Researcher: The target is a tetratricopeptide repeat protein from Streptomyces: MLGEDNPHTLRTRNNLAFAHQSAGDLGQAIPLFKQTNEDIVRVLGDSHPATRAVAANLAAVLGARGTGGPTFKK

The starting nanobody, numbered sequentially, is: QVQLQESGGGLVQPGGSLRLSCIASGRTSDIDLMGWFRQVPGKERTFVSGIDWDDDSTYYVNSVKGRFTISRDRAKNTVYLQMNSLKPEDTAVYYCAAILFWGRRIYWGQGTQVTVSS

In silico complex, binder last:
Amino acid sequence: MLGEDNPHTLRTRNNLAFAHQSAGDLGQAIPLFKQTNEDIVRVLGDSHPATRAVAANLAAVLGARGTGGPTFKK
Amino acid sequence: QVQLQESGGGLVQPGGSLRLSCIASGRTSDIDLMGWFRQVPGKERTFVSGIDWDDDSTYYVNSVKGRFTISRDRAKNTVYLQMNSLKPEDTAVYYCAAILFWGRRIYWGQGTQVTVSS
């Protein structure tokens, strides 16, 4: 289904993952970031600015998991 | 850059309805997604519903599907949450959120209390 792979849908998935992270719900945030990262790399490639933004968000949430708390900033 | 003001909370009996509103001001053209989270004291703030700011696609947590409806008024920069068939488990502080720039920024409102009690 190519509709789930369009950049607009990937943006929304990333935004929801970020909102979960910001709320402190890493249990929902991390799987959603991981899946979104895999899909956006496939759809847009690893050098696309949107792909890099998702990868940075994933890296940040994985680092926060190691510290046990959210790293969200205003 | 973005300020959010919620309204519409209150006390209602089980089975009742409320409509929450959230007015966005400031640099609203950069908003990707707006939505609602809720928080019970002592617990994490959890997702309730969201609406994509460009194409109006809607998203719901399973526990509210069929009971809650999210919508927006583009002219007023306002998102609404129509809450029907309310249950005591829906009791929480409801926060409006705006997410910008592929999740690089989030802004929160101050919250509005919804209480559902028999």

Modeller: Every structure and effect described here is computed by structure prediction, not measured.

Researcher: The first step is G103H in the binder's CDR3, where the glycine backbone hydrogen-bonds to target N15. What happens?

Modeller: The mutation is computed to be unfavorable, and no reliable binding pose emerges. The loop may lie too close to the target to admit a histidine ring.

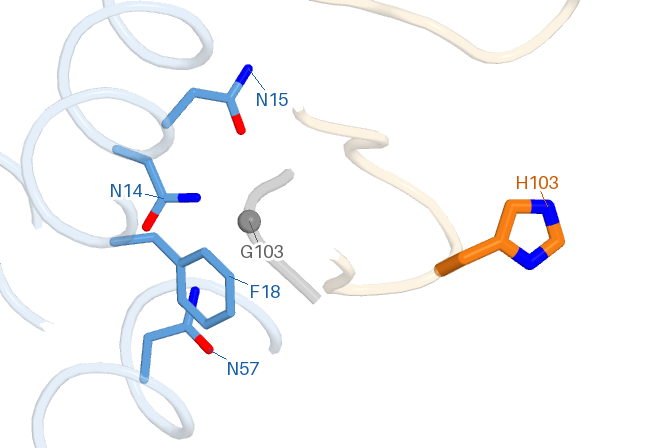
G103H overlaid on the earlier pose, with the old residue gray, the new one orange, and target N14, N15, F18 and N57 blue. In every panel, a dashed line is a polar contact in that particular model; some don't hold up in repeat predictions, and the text doesn't count them.

Researcher: Next come D52Y, I99Y and R105A. Binder D52 forms a salt bridge with target R11 and a hydrogen bond with T12. I99 rests against target N15 and A19, while R105 grazes target F18.

Modeller: Together they are predicted to destabilize the complex, leaving the new contacts uncertain. Losing the acid or crowding the interface with two aromatic rings could be responsible.

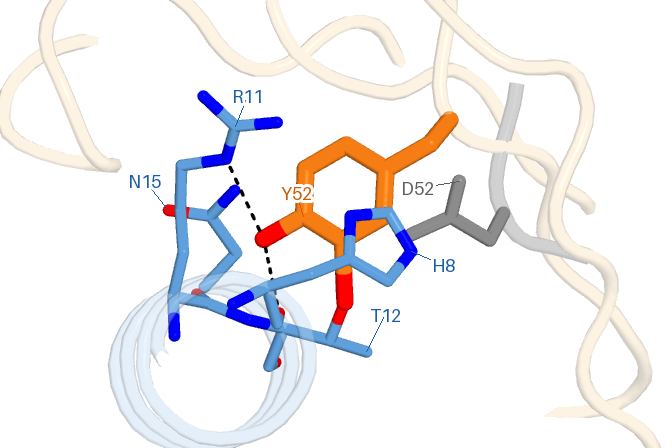
D52Y beside target H8, R11, T12 and N15.

Researcher: What about D54E, D55L and Y59G in CDR2? Both aspartates contact target H8, D54 also pairs with target R11, and Y59 covers target T12 and L16.

Modeller: That set is computed to be unfavorable, with no dependable pose. Leucine cannot reproduce an aspartate's side-chain hydrogen bonding, and glycine gives up the tyrosine's packing surface, so either may contribute.

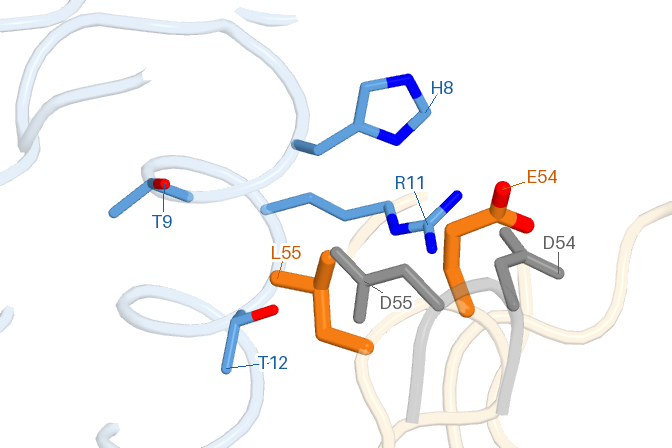
D54E and D55L near target H8, T9, R11 and T12.

Researcher: And G103R alone, at the glycine whose backbone bonds to target N15?

Modeller: Arginine is predicted to destabilize the complex, and the binder cannot be placed with confidence. As with histidine, a shortage of room is plausible.

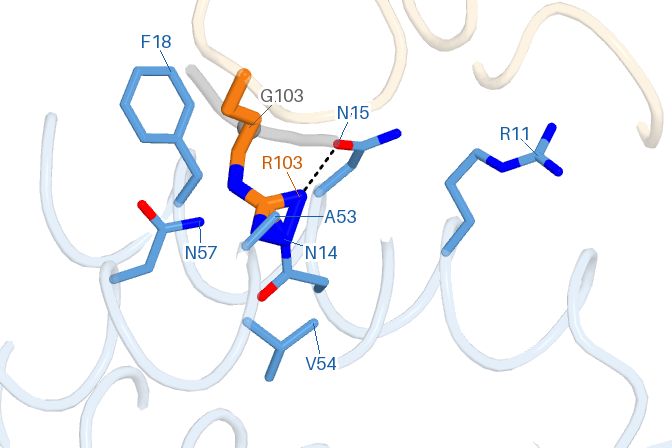
G103R with nearby target residues including N14, N15, F18 and N57.

Researcher: Now L33M, I99T and G103D. All three original residues touch target N15, with L33 also against target L16 and I99 against target A19.

Modeller: The combination is computed to be unfavorable, and its geometry is unresolved. It alters two hydrophobic contacts and puts a charge in place of the glycine, so no single cause can be assigned.

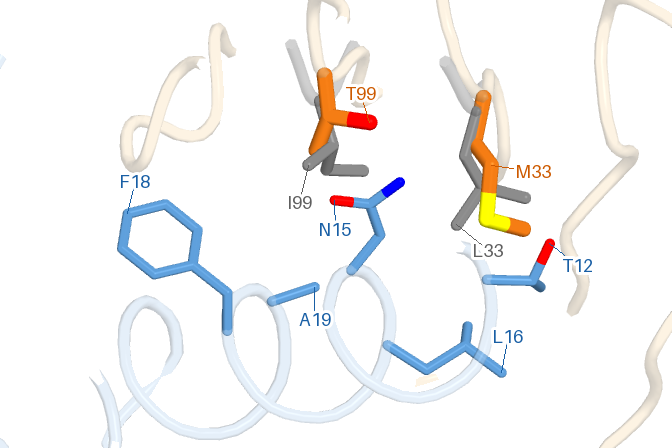
I99T and L33M on the earlier pose, with target T12, N15, L16, F18 and A19.

Researcher: How do D32H, L33H and G103H fare? Binder D32 makes a salt bridge to target R11, and all three positions meet target N15.

Modeller: They are predicted to destabilize the complex, so the starting design remains the incumbent. No trustworthy contacts are available. G103H was unfavorable alone, and removing the acid beside target R11 may be another cost.

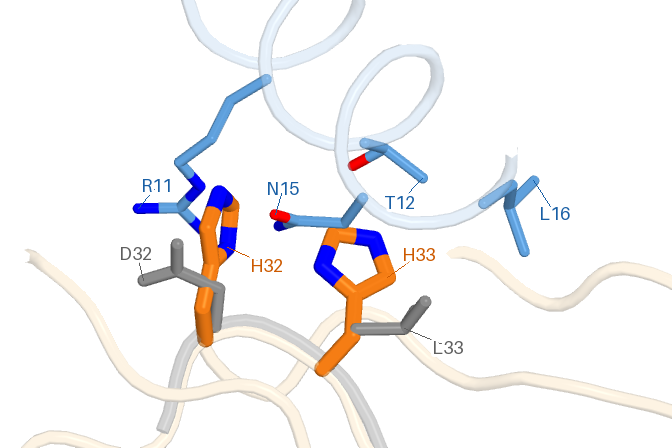
D32H and L33H on the earlier pose, with target R11, T12, N15 and L16.

Researcher: Then D32E, D54T and T58A. Both aspartates form salt bridges with target R11, while binder T58 has no consistent target contact.

Modeller: This step is computed to be strongly favorable, and all three mutations enter the incumbent. E32 still lies against target R11 and hydrogen-bonds to N15. T54 rests on target H8 and hydrogen-bonds to R11. Both salt bridges disappear, as does the one from binder D52, and A58 makes no steady contact. Thinning a cluster of acids may relieve repulsion within the binder, but the mutations' separate contributions are unknown.

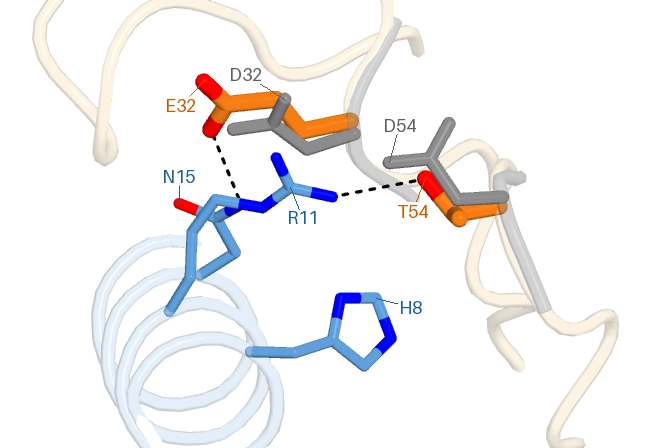
D32E and D54T around target H8, R11 and N15.

Researcher: From that incumbent, what of T54M, D55G and G103I? The current residues hydrogen-bond to target R11, H8 and N15, respectively.

Modeller: They are predicted to destabilize the complex greatly, and no convincing pose remains. Removing two polar side chains from CDR2 while adding a branched one to CDR3 probably disturbs both loops.

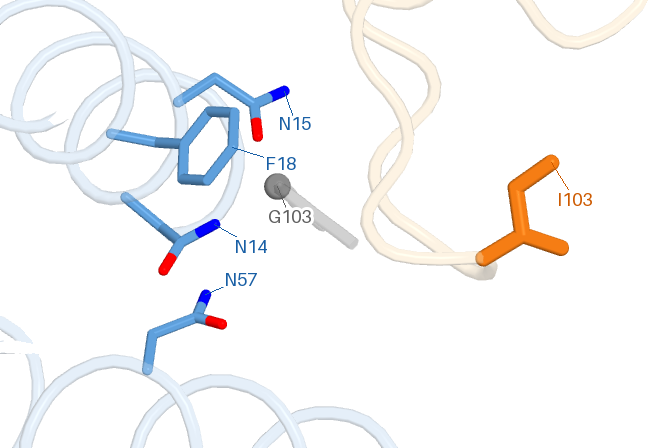
G103I on the earlier pose, near target N14, N15, F18 and N57.

Researcher: Next are E32D, T54S and G103S. Binder E32 and T54 contact target R11, and E32 and G103 bond to target N15.

Modeller: The result is computed to be highly unfavorable, with the binder's placement uncertain. These are chemically modest changes. Perhaps even serine is too much at 103, though the other two mutations could also matter.

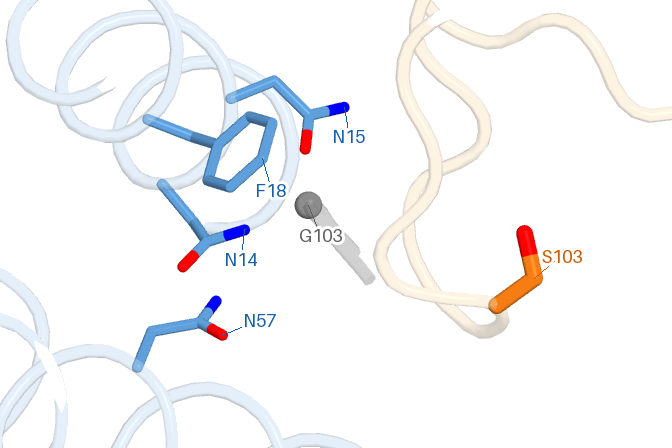
G103S on the earlier pose, near target N14, N15, F18 and N57.

Researcher: What about E32R, D52E and R104L? E32 lies against target R11, D52 now hydrogen-bonds to target H8 and T12, and R104 just brushes target N57.

Modeller: This trio is predicted to destabilize the complex severely. Without a reliable pose the cause is speculative, but an arginine at 32 could repel target R11.

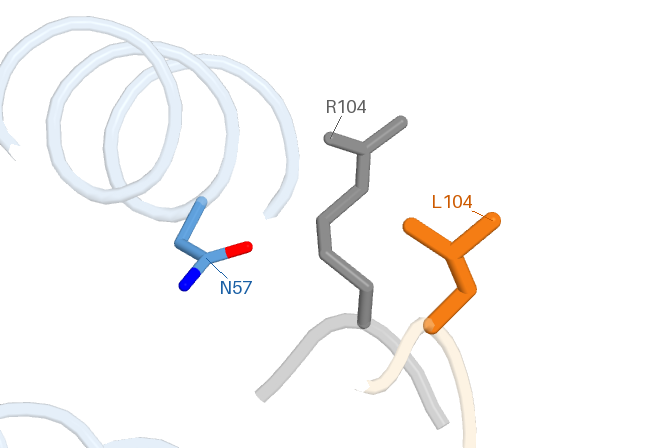
R104L on the earlier pose, beside target N57.

Researcher: And G103M by itself, again at the backbone contact with target N15?

Modeller: Methionine is computed to be very unfavorable and yields no credible pose. Aromatic, charged and now flexible nonpolar replacements all lose out individually, suggesting that the site needs glycine's small size or backbone freedom.

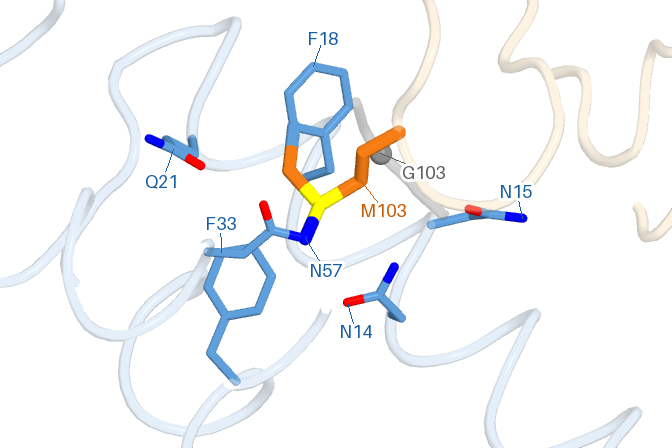
G103M among target N14, N15, F18, Q21, F33 and N57.

Researcher: Y59V changes the CDR2 tyrosine lying across target T12 and L16. What follows?

Modeller: It is predicted to destabilize the complex. Valine only skims target L16. Binder F47 also loses its packing with target A19, and T54 and D55 lose theirs with target H8. The large ring seems to help seat its neighbours against the helix.

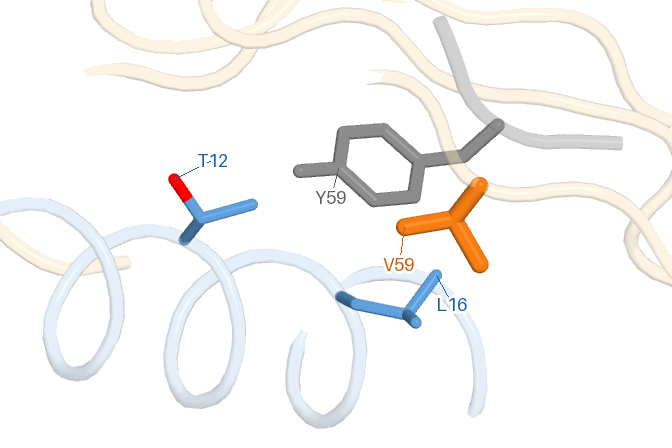
Y59V facing target T12 and L16.

Researcher: Next is M34V in CDR1, where the methionine has no consistent contact with the target.

Modeller: Valine is predicted to stabilize the complex substantially and joins the incumbent. It makes no steady target contact either, so contacts do not explain the gain. It might adjust the nanobody's internal packing and the position of neighbouring E32 and L33.

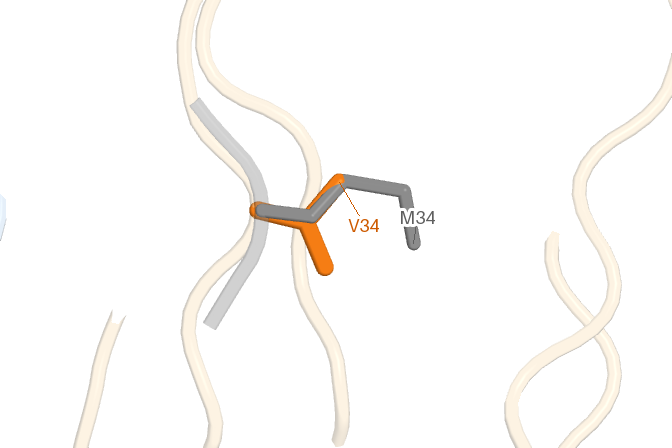
M34V, with no target residue near enough to be drawn.

Researcher: With V34 in place, how about D30S, T54S and R105E? Only T54 steadily engages the target, at H8 and R11.

Modeller: These are computed to be unfavorable. S54 scarcely reaches either partner, and binder G103 loses its bond to target N15. Threonine's methyl group may help the fit, although the two charge changes cannot be excluded.

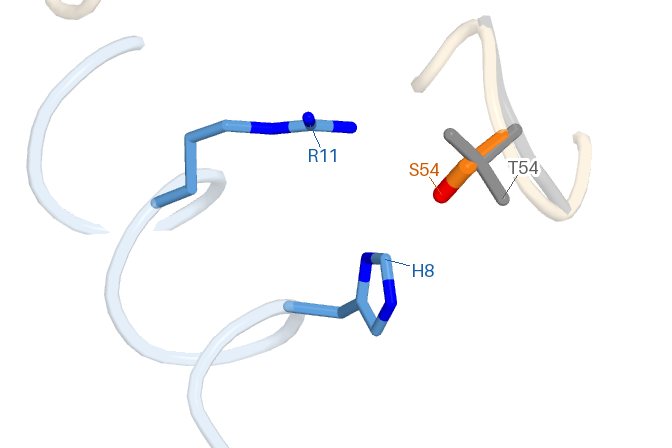
T54S next to target H8 and R11.

Researcher: Then T54E, R104Q and R105S. T54 contacts target H8 and R11, R104 now hydrogen-bonds to target N57, and R105 has no regular partner.

Modeller: The predicted stability is essentially unchanged, and the incumbent stays. E54 lies against target H8 and forms a salt bridge with R11. Q104 keeps the bond to target N57 and adds packing with A53, while S105 remains unengaged. Comparable contacts may be standing in for the old ones, or opposing effects may cancel.

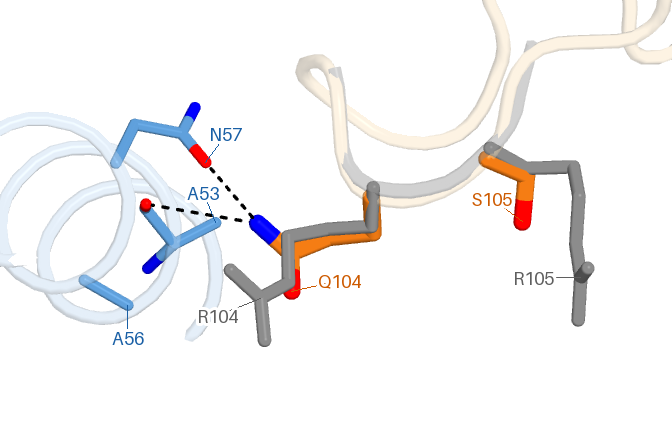
R104Q and R105S with target A53, A56 and N57.

Researcher: What does R104S do alone, given that arginine's hydrogen bond to target N57?

Modeller: It is computed to be unfavorable. Serine holds no steady contact with the target, probably because it is too short to span a gap that arginine and glutamine both cross.

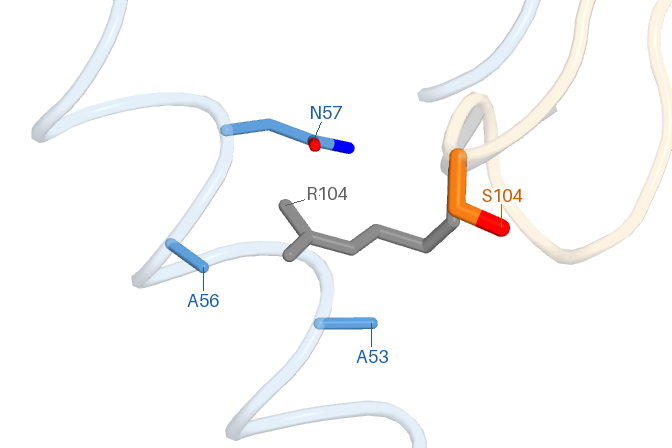
R104S with target A53, A56 and N57.

Researcher: And L33D, replacing the CDR1 leucine that sits against target N15 and L16?

Modeller: Aspartate is predicted to destabilize the complex sharply. It touches and hydrogen-bonds to target T12 and N15 but leaves L16. Other contacts shift too: binder D52 trades its bond with target H8 for a salt bridge with R11, F47 moves from target A19 to L16, I99 loses target F18, and I106 gains target A19. Burying a charge in this partly hydrophobic patch likely costs more than the added bonds repay.

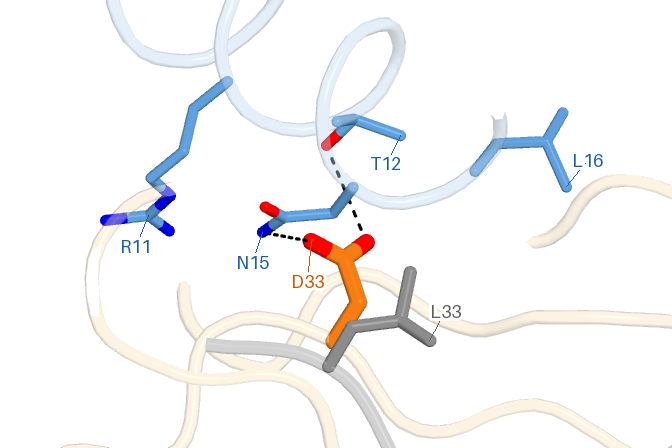
L33D amid target R11, T12, N15 and L16.

Researcher: Which design comes out best overall?

Modeller: The one carrying D32E, M34V, D54T and T58A, computed to be far more favorable than the start, with a confidently modelled interface: QVQLQESGGGLVQPGGSLRLSCIASGRTSDIELVGWFRQVPGKERTFVSGIDWTDDSAYYVNSVKGRFTISRDRAKNTVYLQMNSLKPEDTAVYYCAAILFWGRRIYWGQGTQVTVSS

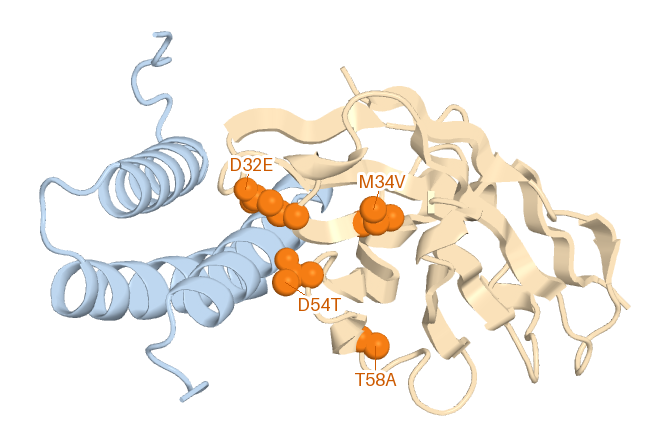
The final complex, with the target pale blue, the binder pale orange and the side chains that differ from the start as orange spheres.

Researcher: So what does this target want from a binder?

Modeller: Around target H8, R11 and T12, the predictions favor hydrogen-bonding side chains, supplied by binder E32, D52, T54 and D55. More salt bridges do not necessarily help. Target L16 suits hydrophobic cover from binder L33 and Y59, and valine is preferred to methionine at binder position 34.

Binder F37, F47, I99 and I106 extend the nonpolar surface over target F18, A19, H20 and A23. W102 packs broadly, reaching target L10, I40 and V54, with backbone bonds to target N14 and N57. None of these five was varied alone, so their importance is inferred from contacts.

The predictions also favor glycine at binder position 103 and a polar side chain at 104 long enough to reach target N57. They argue against adding a side chain at 103, shrinking 59 to valine or 104 to serine, and putting aspartate at 33.